The target is an HTH gntR-type domain-containing protein from Actinomycetes.

Target sequence: MTTSSPSTVGRIVRAPKTAELIATDLRRQIVKGDLQPGATLPPEVQLMGQYGVSRPTLREAFRILETETLIIVRRGSRGGAQVMTPDSSVAARYVGLLLQLRQTTVLDVYEARMVVEPYCARLLAKRRTTADLADMRQCIADLSAVVEAGIEAVPDARLWTDLTYQFHVLIFERCGNQTLAVQCEVLAEIVATHLHQTIVQGFSADNAPAARFRRTIRSYEKMVGFVEAKDAEAAEAHWRSHMEGAGKTIFADQPRDRPVVDLFN

Starting binder, a nanobody (both chains are numbered sequentially): EVQLLESGGGLVQPGGSLRLSCAASGRFFRPRAMAWFRQAPGKERELVSEISWLGRTNYADSVKGRFTISRDNSKNTLYLQMNSLKPEDTAVYYCNAKLGWGFYGEDYWGQGTLVTVSS

Predicted starting complex, target first:
Amino acid sequence: MTTSSPSTVGRIVRAPKTAELIATDLRRQIVKGDLQPGATLPPEVQLMGQYGVSRPTLREAFRILETETLIIVRRGSRGGAQVMTPDSSVAARYVGLLLQLRQTTVLDVYEARMVVEPYCARLLAKRRTTADLADMRQCIADLSAVVEAGIEAVPDARLWTDLTYQFHVLIFERCGNQTLAVQCEVLAEIVATHLHQTIVQGFSADNAPAARFRRTIRSYEKMVGFVEAKDAEAAEAHWRSHMEGAGKTIFADQPRDRPVVDLFN
Amino acid sequence: EVQLLESGGGLVQPGGSLRLSCAASGRFFRPRAMAWFRQAPGKERELVSEISWLGRTNYADSVKGRFTISRDNSKNTLYLQMNSLKPEDTAVYYCNAKLGWGFYGEDYWGQGTLVTVSS
Repeated sequence: MTTSSPSTVGRIVRAPKTAELIATDLRRQIVKGDLQPGATLPPEVQLMGQYGVSRPTLREAFRILETETLIIVRRGSRGGAQVMTPDSSVAARYVGLLLQLRQTTVLDVYEARMVVEPYCARLLAKRRTTADLADMRQCIADLSAVVEAGIEAVPDARLWTDLTYQFHVLIFERCGNQTLAVQCEVLAEIVATHLHQTIVQGFSADNAPAARFRRTIRSYEKMVGFVEAKDAEAAEAHWRSHMEGAGKTIFADQPRDRPVVDLFN
Repeated sequence: EVQLLESGGGLVQPGGSLRLSCAASGRFFRPRAMAWFRQAPGKERELVSEISWLGRTNYADSVKGRFTISRDNSKNTLYLQMNSLKPEDTAVYYCNAKLGWGFYGEDYWGQGTLVTVSS
């Protein structure tokens, strides 16, 4: 017989918050896959009965899960909650904040990417599928089409930047190691806007020579060749050299002490 | 500037089918994700289906097995094949695209197409 009740001198003995326990149970079902992304949770009345709790207590559990981006709660009538597919942007925001508090530079983050992404390239070469090669080749074909149309035929540099970013994402998303993929996603998202702005500003330097863009495409073609051949050591070495060269170009006319910023500001 | 234009909505009987299309303006359009959302009168907009740029799909439980999302990159077009339609599927259906990466990413929305399922 254990009960939480007010004690003499104003002390309160507290039980664990029931809403946190409900949130923990639902979170486990989501993580285990018993509740899939896109699934709708049972109606609130049903869940209230199953957990033996009031609607306010259930709603607090939903707020916990919604803050974690595991569900989205519909407003209005007795709409339910839908299980979400969280992405790396939430983690990137928290890591980005920590890096801002440490006054970390964009170059510092890029250097960290040069440690991790080349190893992803190594793993991709060992583990690639025919679909991985097809996706990489499609990205190169899209980049080639941009160059063939000429820089002035493309309204801005956004498309080029997005496609080069997608090629990097293919390397770490398809490497077969989920931990490295998440780490690379977080780092890439933290600096993506800074790098995008820098590359776009480079386009304003009188339609940057087409030779630079063709060099990037040739570098990507080499990468695909090493991945196709399953040459893990060459893939890693090539991607490291590629990122080192790209970094020199990207940071050539930029302050090396440019801090990481949360673009939400 | 990217514009999304939905089409294919209309009035259909329960059990019927419709195919929604969402055409994107521009020659080179490679969003990181595209999705269909719907909003019934008096309700909030809800995710129906999503497809990532790598081809990974997901569906709301209420439409699994009945709806199929797909895209055609050569035509910059997103599709939603809707089979075995129910009155509960009545809503305005919106096309969504996420362009850009990191914190700079932008959501683009179409103006919507009405789907009415009734006798």

The structures and binding outcomes below are all predictions, with no experimental measurements behind them.

## Step 1: positions 54, 102 and 104

Changing the binder's Leu54 to Asp, Gly102 to Arg and Tyr104 to Glu appears to compromise predicted binding severely. No reliable complex emerges, and the starting design stays. Originally, Tyr104 in CDR3 rests on the target's Thr193 and His196, while Leu54 in CDR2 and Gly102 only graze the surface. Losing the ring may matter, as may placing Asp54 near the target's like-charged Glu173, but the effects cannot be separated.

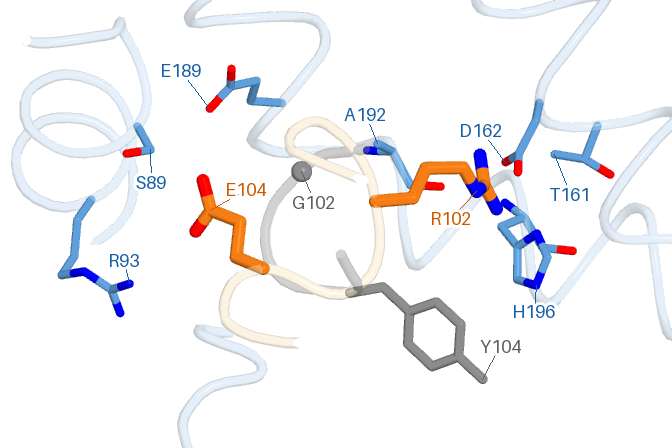
Binder Tyr104 to Glu and Gly102 to Arg, overlaid near target Glu189, Ala192 and His196, with old side chains gray, new ones orange and target residues blue. Dashes in these pictures mark polar contacts in a single prediction; the description keeps to bonds found in a majority of the models.

## Step 2: position 103

Phe103 to Ala in CDR3 leaves predicted binding about level, and the starting design stays. The ring lies against the target's Ala92, Arg93 and Leu263, whereas alanine makes a backbone hydrogen bond to target Thr193. The ring therefore seems dispensable, perhaps because that bond compensates.

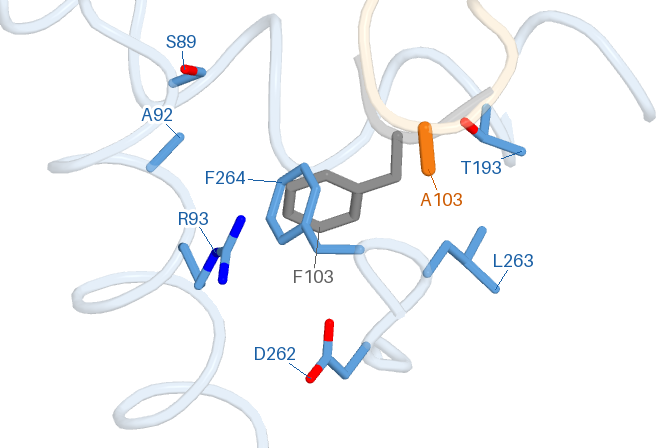
Binder Phe103 to Ala, with target Ala92, Arg93, Thr193 and Leu263.

## Step 3: position 28

With Phe28 to Ile in CDR1, predicted binding improves, giving a new best design so far. Phenylalanine covers the target's Ala145, Val146, Ala149 and Leu159, and isoleucine keeps all but Ala149. The contacts alone do not explain the gain, though a compact, branched side chain may fit this hydrophobic patch more easily.

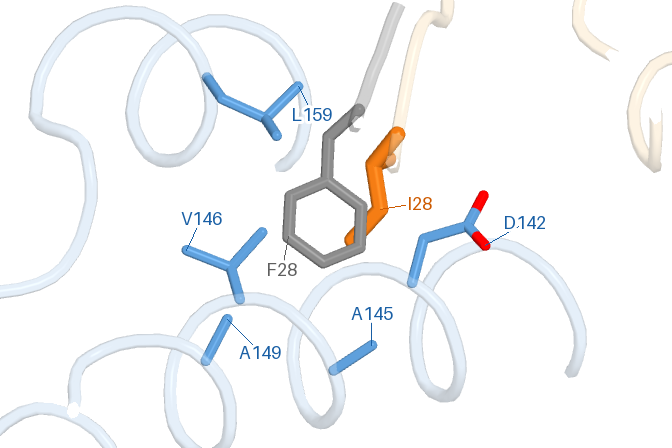
Binder Phe28 to Ile, with target Ala145, Val146, Ala149 and Leu159.

## Step 4: positions 102, 103 and 104

Together, Gly102 to Arg, Phe103 to Tyr and Tyr104 to Phe are predicted to be highly detrimental. The variant has no dependable binding mode and is dropped. The aromatic swaps merely add or remove a hydroxyl, while arginine puts a long, charged chain where glycine skims the target's Tyr165, Glu189 and Ala192. Crowding there is plausible but untested on its own.

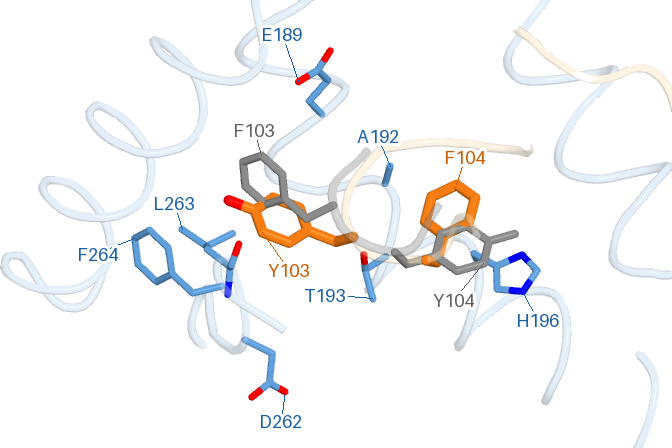
Binder Phe103 to Tyr and Tyr104 to Phe, overlaid near target Thr193, His196 and Leu263.

## Step 5: positions 28, 30 and 102

On this prediction, Ile28 to Val, Arg30 to Ile and Gly102 to Val would make binding much weaker. No credible complex forms, so none is kept. Arg30 in CDR1 forms a salt bridge with the target's Asp142, which isoleucine cannot reproduce. Valine also offers less hydrophobic surface at 28 and less backbone freedom at 102, and any of these could contribute.

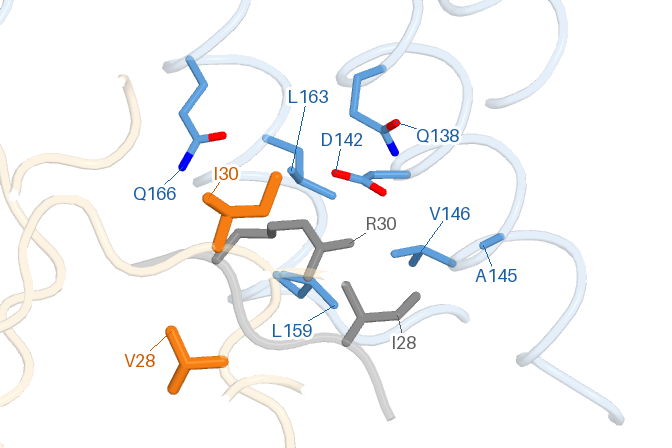
Binder Arg30 to Ile and Ile28 to Val, overlaid near target Asp142, Val146 and Leu163.

## Step 6: position 58

Asn58 to Phe in CDR2 appears to boost predicted binding and is carried forward. Asparagine's hydrogen bond to the target's Thr85 gives way to a ring lying across target Pro37, Gly38 and Met84. Binder Asp61 also settles against Gly38, although binder Lys64 loses its hydrogen bond to target Gln36. Covering these nonpolar loop residues is probably worth more than the polar contacts surrendered.

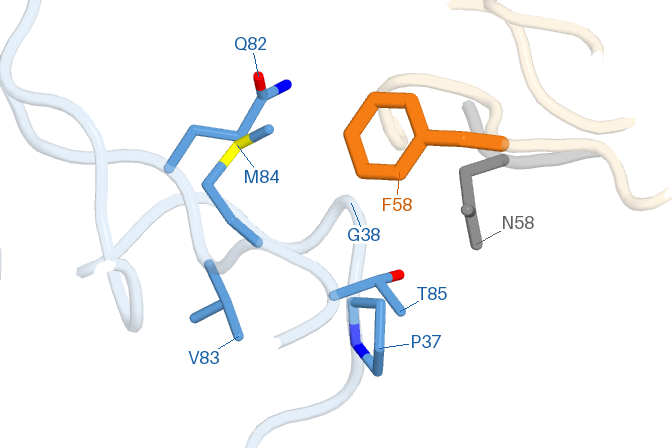
Binder Asn58 to Phe, with target Pro37, Gly38, Met84 and Thr85.

## Step 7: positions 58, 103 and 104

Phe58 to Leu, Phe103 to Tyr and Tyr104 to Lys bring predicted binding below that of the best design so far, and are discarded. Leucine holds only the target's Pro37, and Tyr103 finds no lasting partner. Lys104 gives up tyrosine's hydrogen bond to target Asp162 and its seat on Ala192, Thr193 and His196. Thinner contact at both CDR2 and CDR3 is the likely cost.

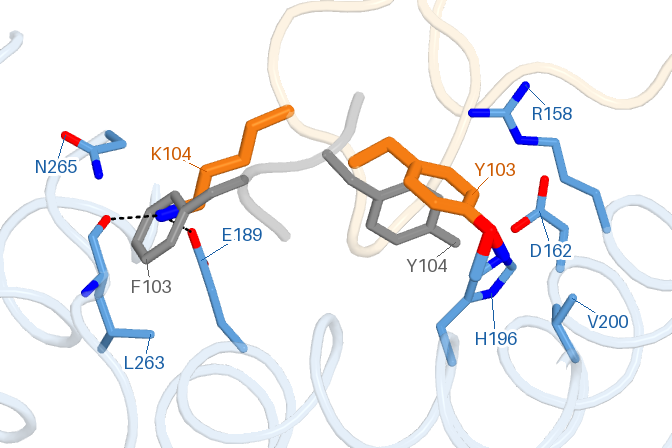
Binder Phe103 to Tyr and Tyr104 to Lys, overlaid near target Asp162, His196 and Leu263.

## Step 8: positions 30, 54 and 103

With Arg30 to Tyr, Leu54 to Lys and Phe103 to Thr, predicted binding is greatly impaired. The variant finds no convincing placement and is set aside. Tyrosine cannot supply Arg30's salt bridge to the target's Asp142. The other mutations replace side chains resting on target Glu173 and around Leu263, so the lost charge pair is only one suspect.

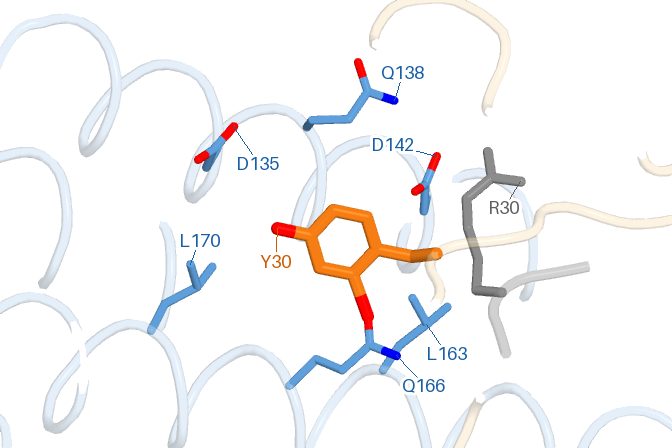
Binder Arg30 to Tyr, with target Asp142, Leu163 and Gln166.

## Step 9: positions 52, 53 and 59

Ser52 to Asn, Trp53 to Phe and Tyr59 to Gln, all in CDR2, are predicted to be beneficial and join the best design so far. Phe53 covers the same target residues as tryptophan: Gln166, Val169 and Leu170. Position 52 still has no steady partner, and 59 only brushes the surface. Elsewhere, binder Leu54 gains a backbone hydrogen bond to target Arg174, while binder Trp101 and Tyr104 reach target Val169 and Arg158, respectively. The loops may seat better, but no single mutation can take the credit.

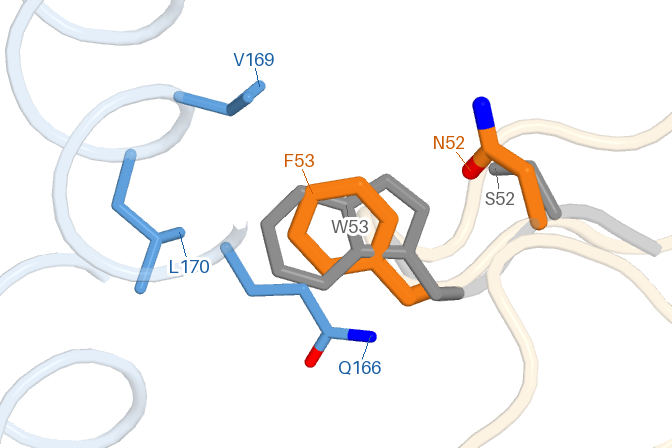
Binder Trp53 to Phe and Ser52 to Asn, with target Gln166, Val169 and Leu170.

## Step 10: position 54

On this prediction, Leu54 to Phe would weaken binding, so leucine stays. The ring retains the target's Leu170 and Glu173 and adds Val169, but the backbone hydrogen bond to target Arg174 disappears. Binder Phe53 loses Val169, and binder Gly100 and Trp101 lose target Asp162. Despite gains elsewhere, the bulkier residue seems to displace its neighbors.

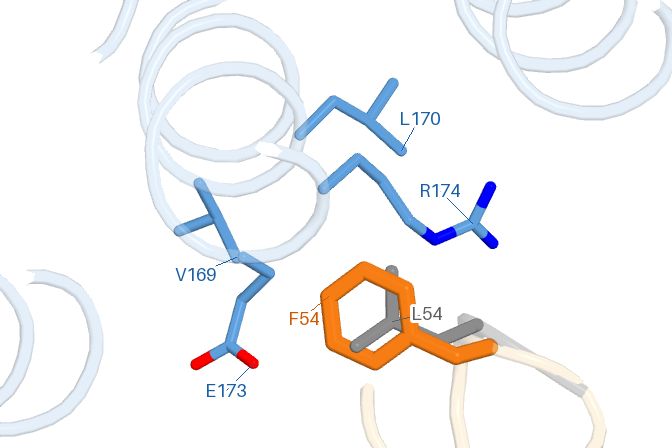
Binder Leu54 to Phe, with target Val169, Leu170, Glu173 and Arg174.

## Step 11: position 102

Gly102 to Asp appears to compromise predicted binding and is not kept. Aspartate gains a salt bridge to the target's Arg158, but glycine's backbone hydrogen bond to target Glu189 goes. So do the salt bridges from binder Arg32 to Glu189 and from binder Glu46 to target Arg74. Every variant replacing this glycine has fared worse, suggesting that the loop needs its smallness or flexibility.

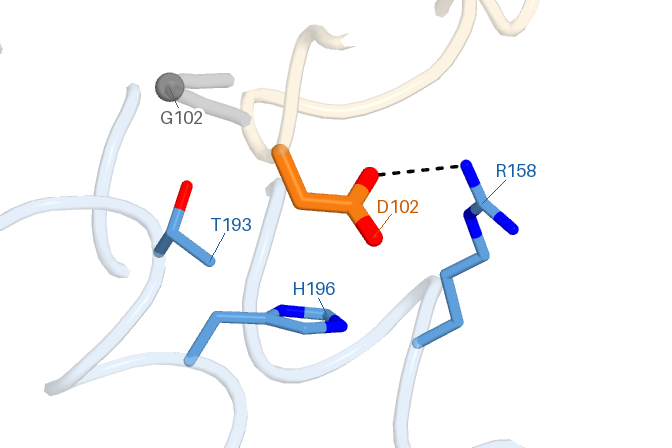
Binder Gly102 to Asp, overlaid near target Arg158, Thr193 and His196.

## Step 12: positions 31, 100 and 104

Pro31 to Ile, Gly100 to Asn and Tyr104 to Arg send predicted binding far below that of the best design so far. No trustworthy complex results, and all are dropped. Gly100's backbone and Tyr104 both hydrogen-bond to the target's Asp162, and the tyrosine lies against target Arg158, which might repel another arginine. Replacing a proline and a glycine could also reshape CDR1 and CDR3.

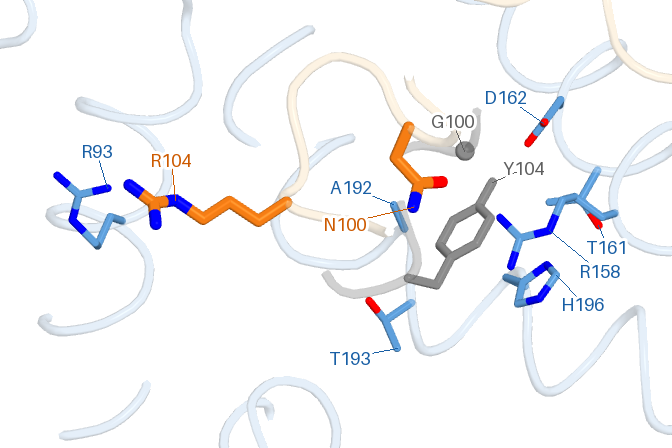
Binder Tyr104 to Arg and Gly100 to Asn, overlaid near target Arg158, Asp162 and His196.

## Step 13: positions 34, 99 and 103

With Met34 to Ser, Leu99 to Ser and Phe103 to Thr, predicted binding improves, and all three are carried forward. Position 34 has no steady target contact before or after. Ser99 hydrogen-bonds to the target's Asp162, which leucine only grazed, although binder Gly100 loses its bond there. Thr103 keeps the backbone bond to target Thr193, adds a side-chain bond to it and touches target Leu263. Small hydroxyl-bearing residues seem to suit these polar partners, though their separate contributions are unknown.

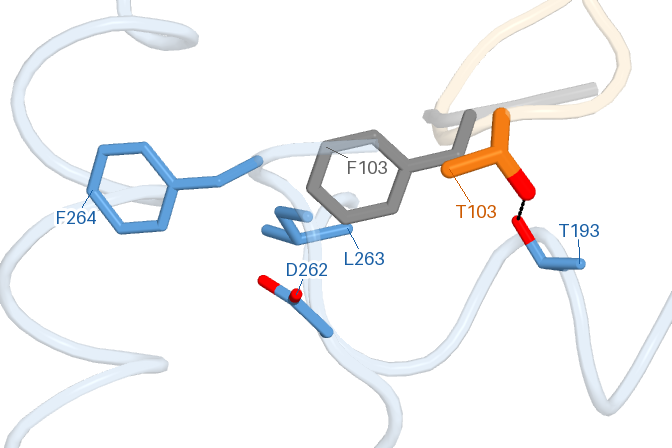
Binder Phe103 to Thr, with target Thr193, Leu263 and Phe264.

## Step 14: positions 54, 103 and 106

Leu54 to Lys, Thr103 to Ser and Glu106 to His are predicted to be strongly detrimental and are rejected. Lys54 forms a salt bridge with the target's Glu173, but binder Arg56 loses its own, and leucine's contacts with target Val169 and Arg174 vanish. Ser103 keeps the bonds to target Thr193 but misses Leu263. His106 gives up glutamate's salt bridge to target Arg158. The new charge pair thus seems merely to replace an old one amid other losses.

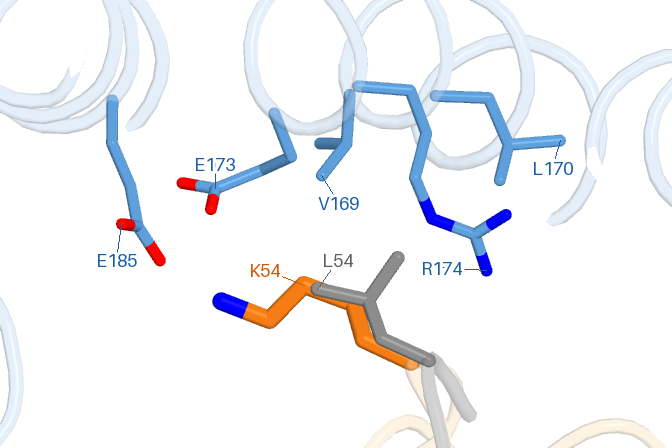
Binder Leu54 to Lys, with target Val169, Glu173 and Arg174.

## Step 15: positions 58, 101 and 103

On this prediction, Phe58 to Leu, Trp101 to Phe and Thr103 to Gly would weaken binding, and none is kept. Leucine reaches the same target residues as Phe58 this time. Phe101 retains the target's Asp162, Tyr165 and Gln166 but loses Glu189, while Gly103 keeps only the backbone bond to target Thr193. Each side chain shrinks, which probably loosens the fit.

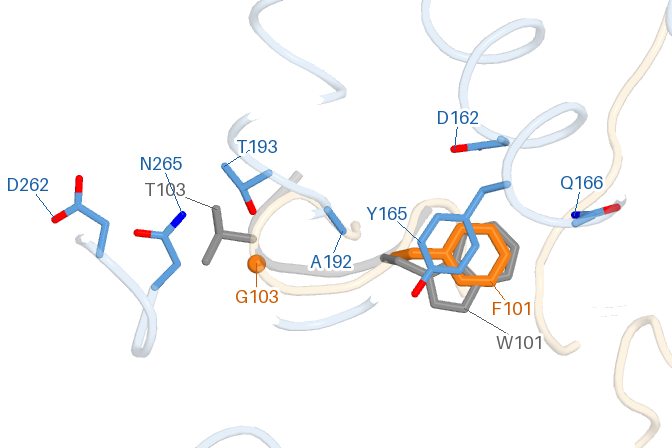
Binder Trp101 to Phe and Thr103 to Gly, with target Asp162, Tyr165, Gln166 and Thr193.

## Step 16: positions 28, 31 and 108

Ile28 to Phe, Pro31 to Lys and Tyr108 to Phe appear to compromise predicted binding severely, leaving no reliable complex, and are discarded. Phe28 was tolerated in the starting design, while Pro31 and Tyr108 merely brush the target's Gln166 and Arg158, respectively. These contacts do not explain so large a fall. As in step 12, losing the proline may alter CDR1's shape.

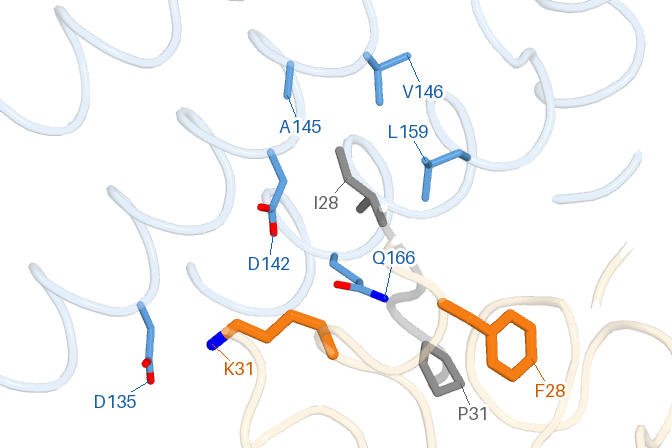
Binder Ile28 to Phe and Pro31 to Lys, overlaid near target Asp142, Leu159 and Gln166.

## What the target asks of a binder

The best design overall comes from step 13 and is predicted to bind far better than the start. It carries Phe28 to Ile, Met34 to Ser, Ser52 to Asn, Trp53 to Phe, Asn58 to Phe, Tyr59 to Gln, Leu99 to Ser and Phe103 to Thr.

Final sequence: EVQLLESGGGLVQPGGSLRLSCAASGRIFRPRASAWFRQAPGKERELVSEINFLGRTFQADSVKGRFTISRDNSKNTLYLQMNSLKPEDTAVYYCNAKSGWGTYGEDYWGQGTLVTVSS

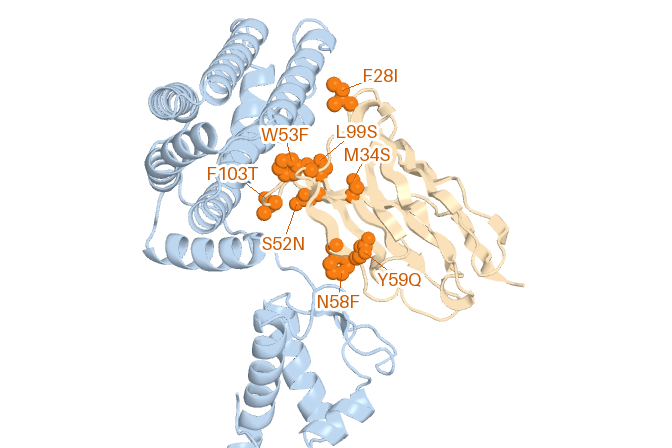
The final complex, with the target pale blue, the binder pale orange and side chains that differ from the start as orange spheres.

The predictions favor well-sized hydrophobic side chains: binder Ile28 on target Ala145 and Leu159, Phe58 on target Pro37, Gly38 and Met84, and Leu54 beside target Val169. Single mutations support each choice. Evidence from combined mutations points to binder Phe53 on target Gln166 and Val169, Trp101 against target Tyr165, and Tyr104 against target Ala192 and His196.

Around these, the favored design places hydroxyls at binder Ser99 and Thr103, facing target Asp162 and Thr193. It also pairs opposite charges: binder Arg30, Arg32 and Arg56 with target Asp142, Asp87 and Glu173, and binder Glu46 and Glu106 with target Arg74 and Arg158.

The predictions argue against replacing binder Gly102 or enlarging Leu54 to phenylalanine. Less directly, they discourage removing Arg30 or Pro31, putting a charge at 54 or 104, and adding a salt bridge at the expense of established contacts.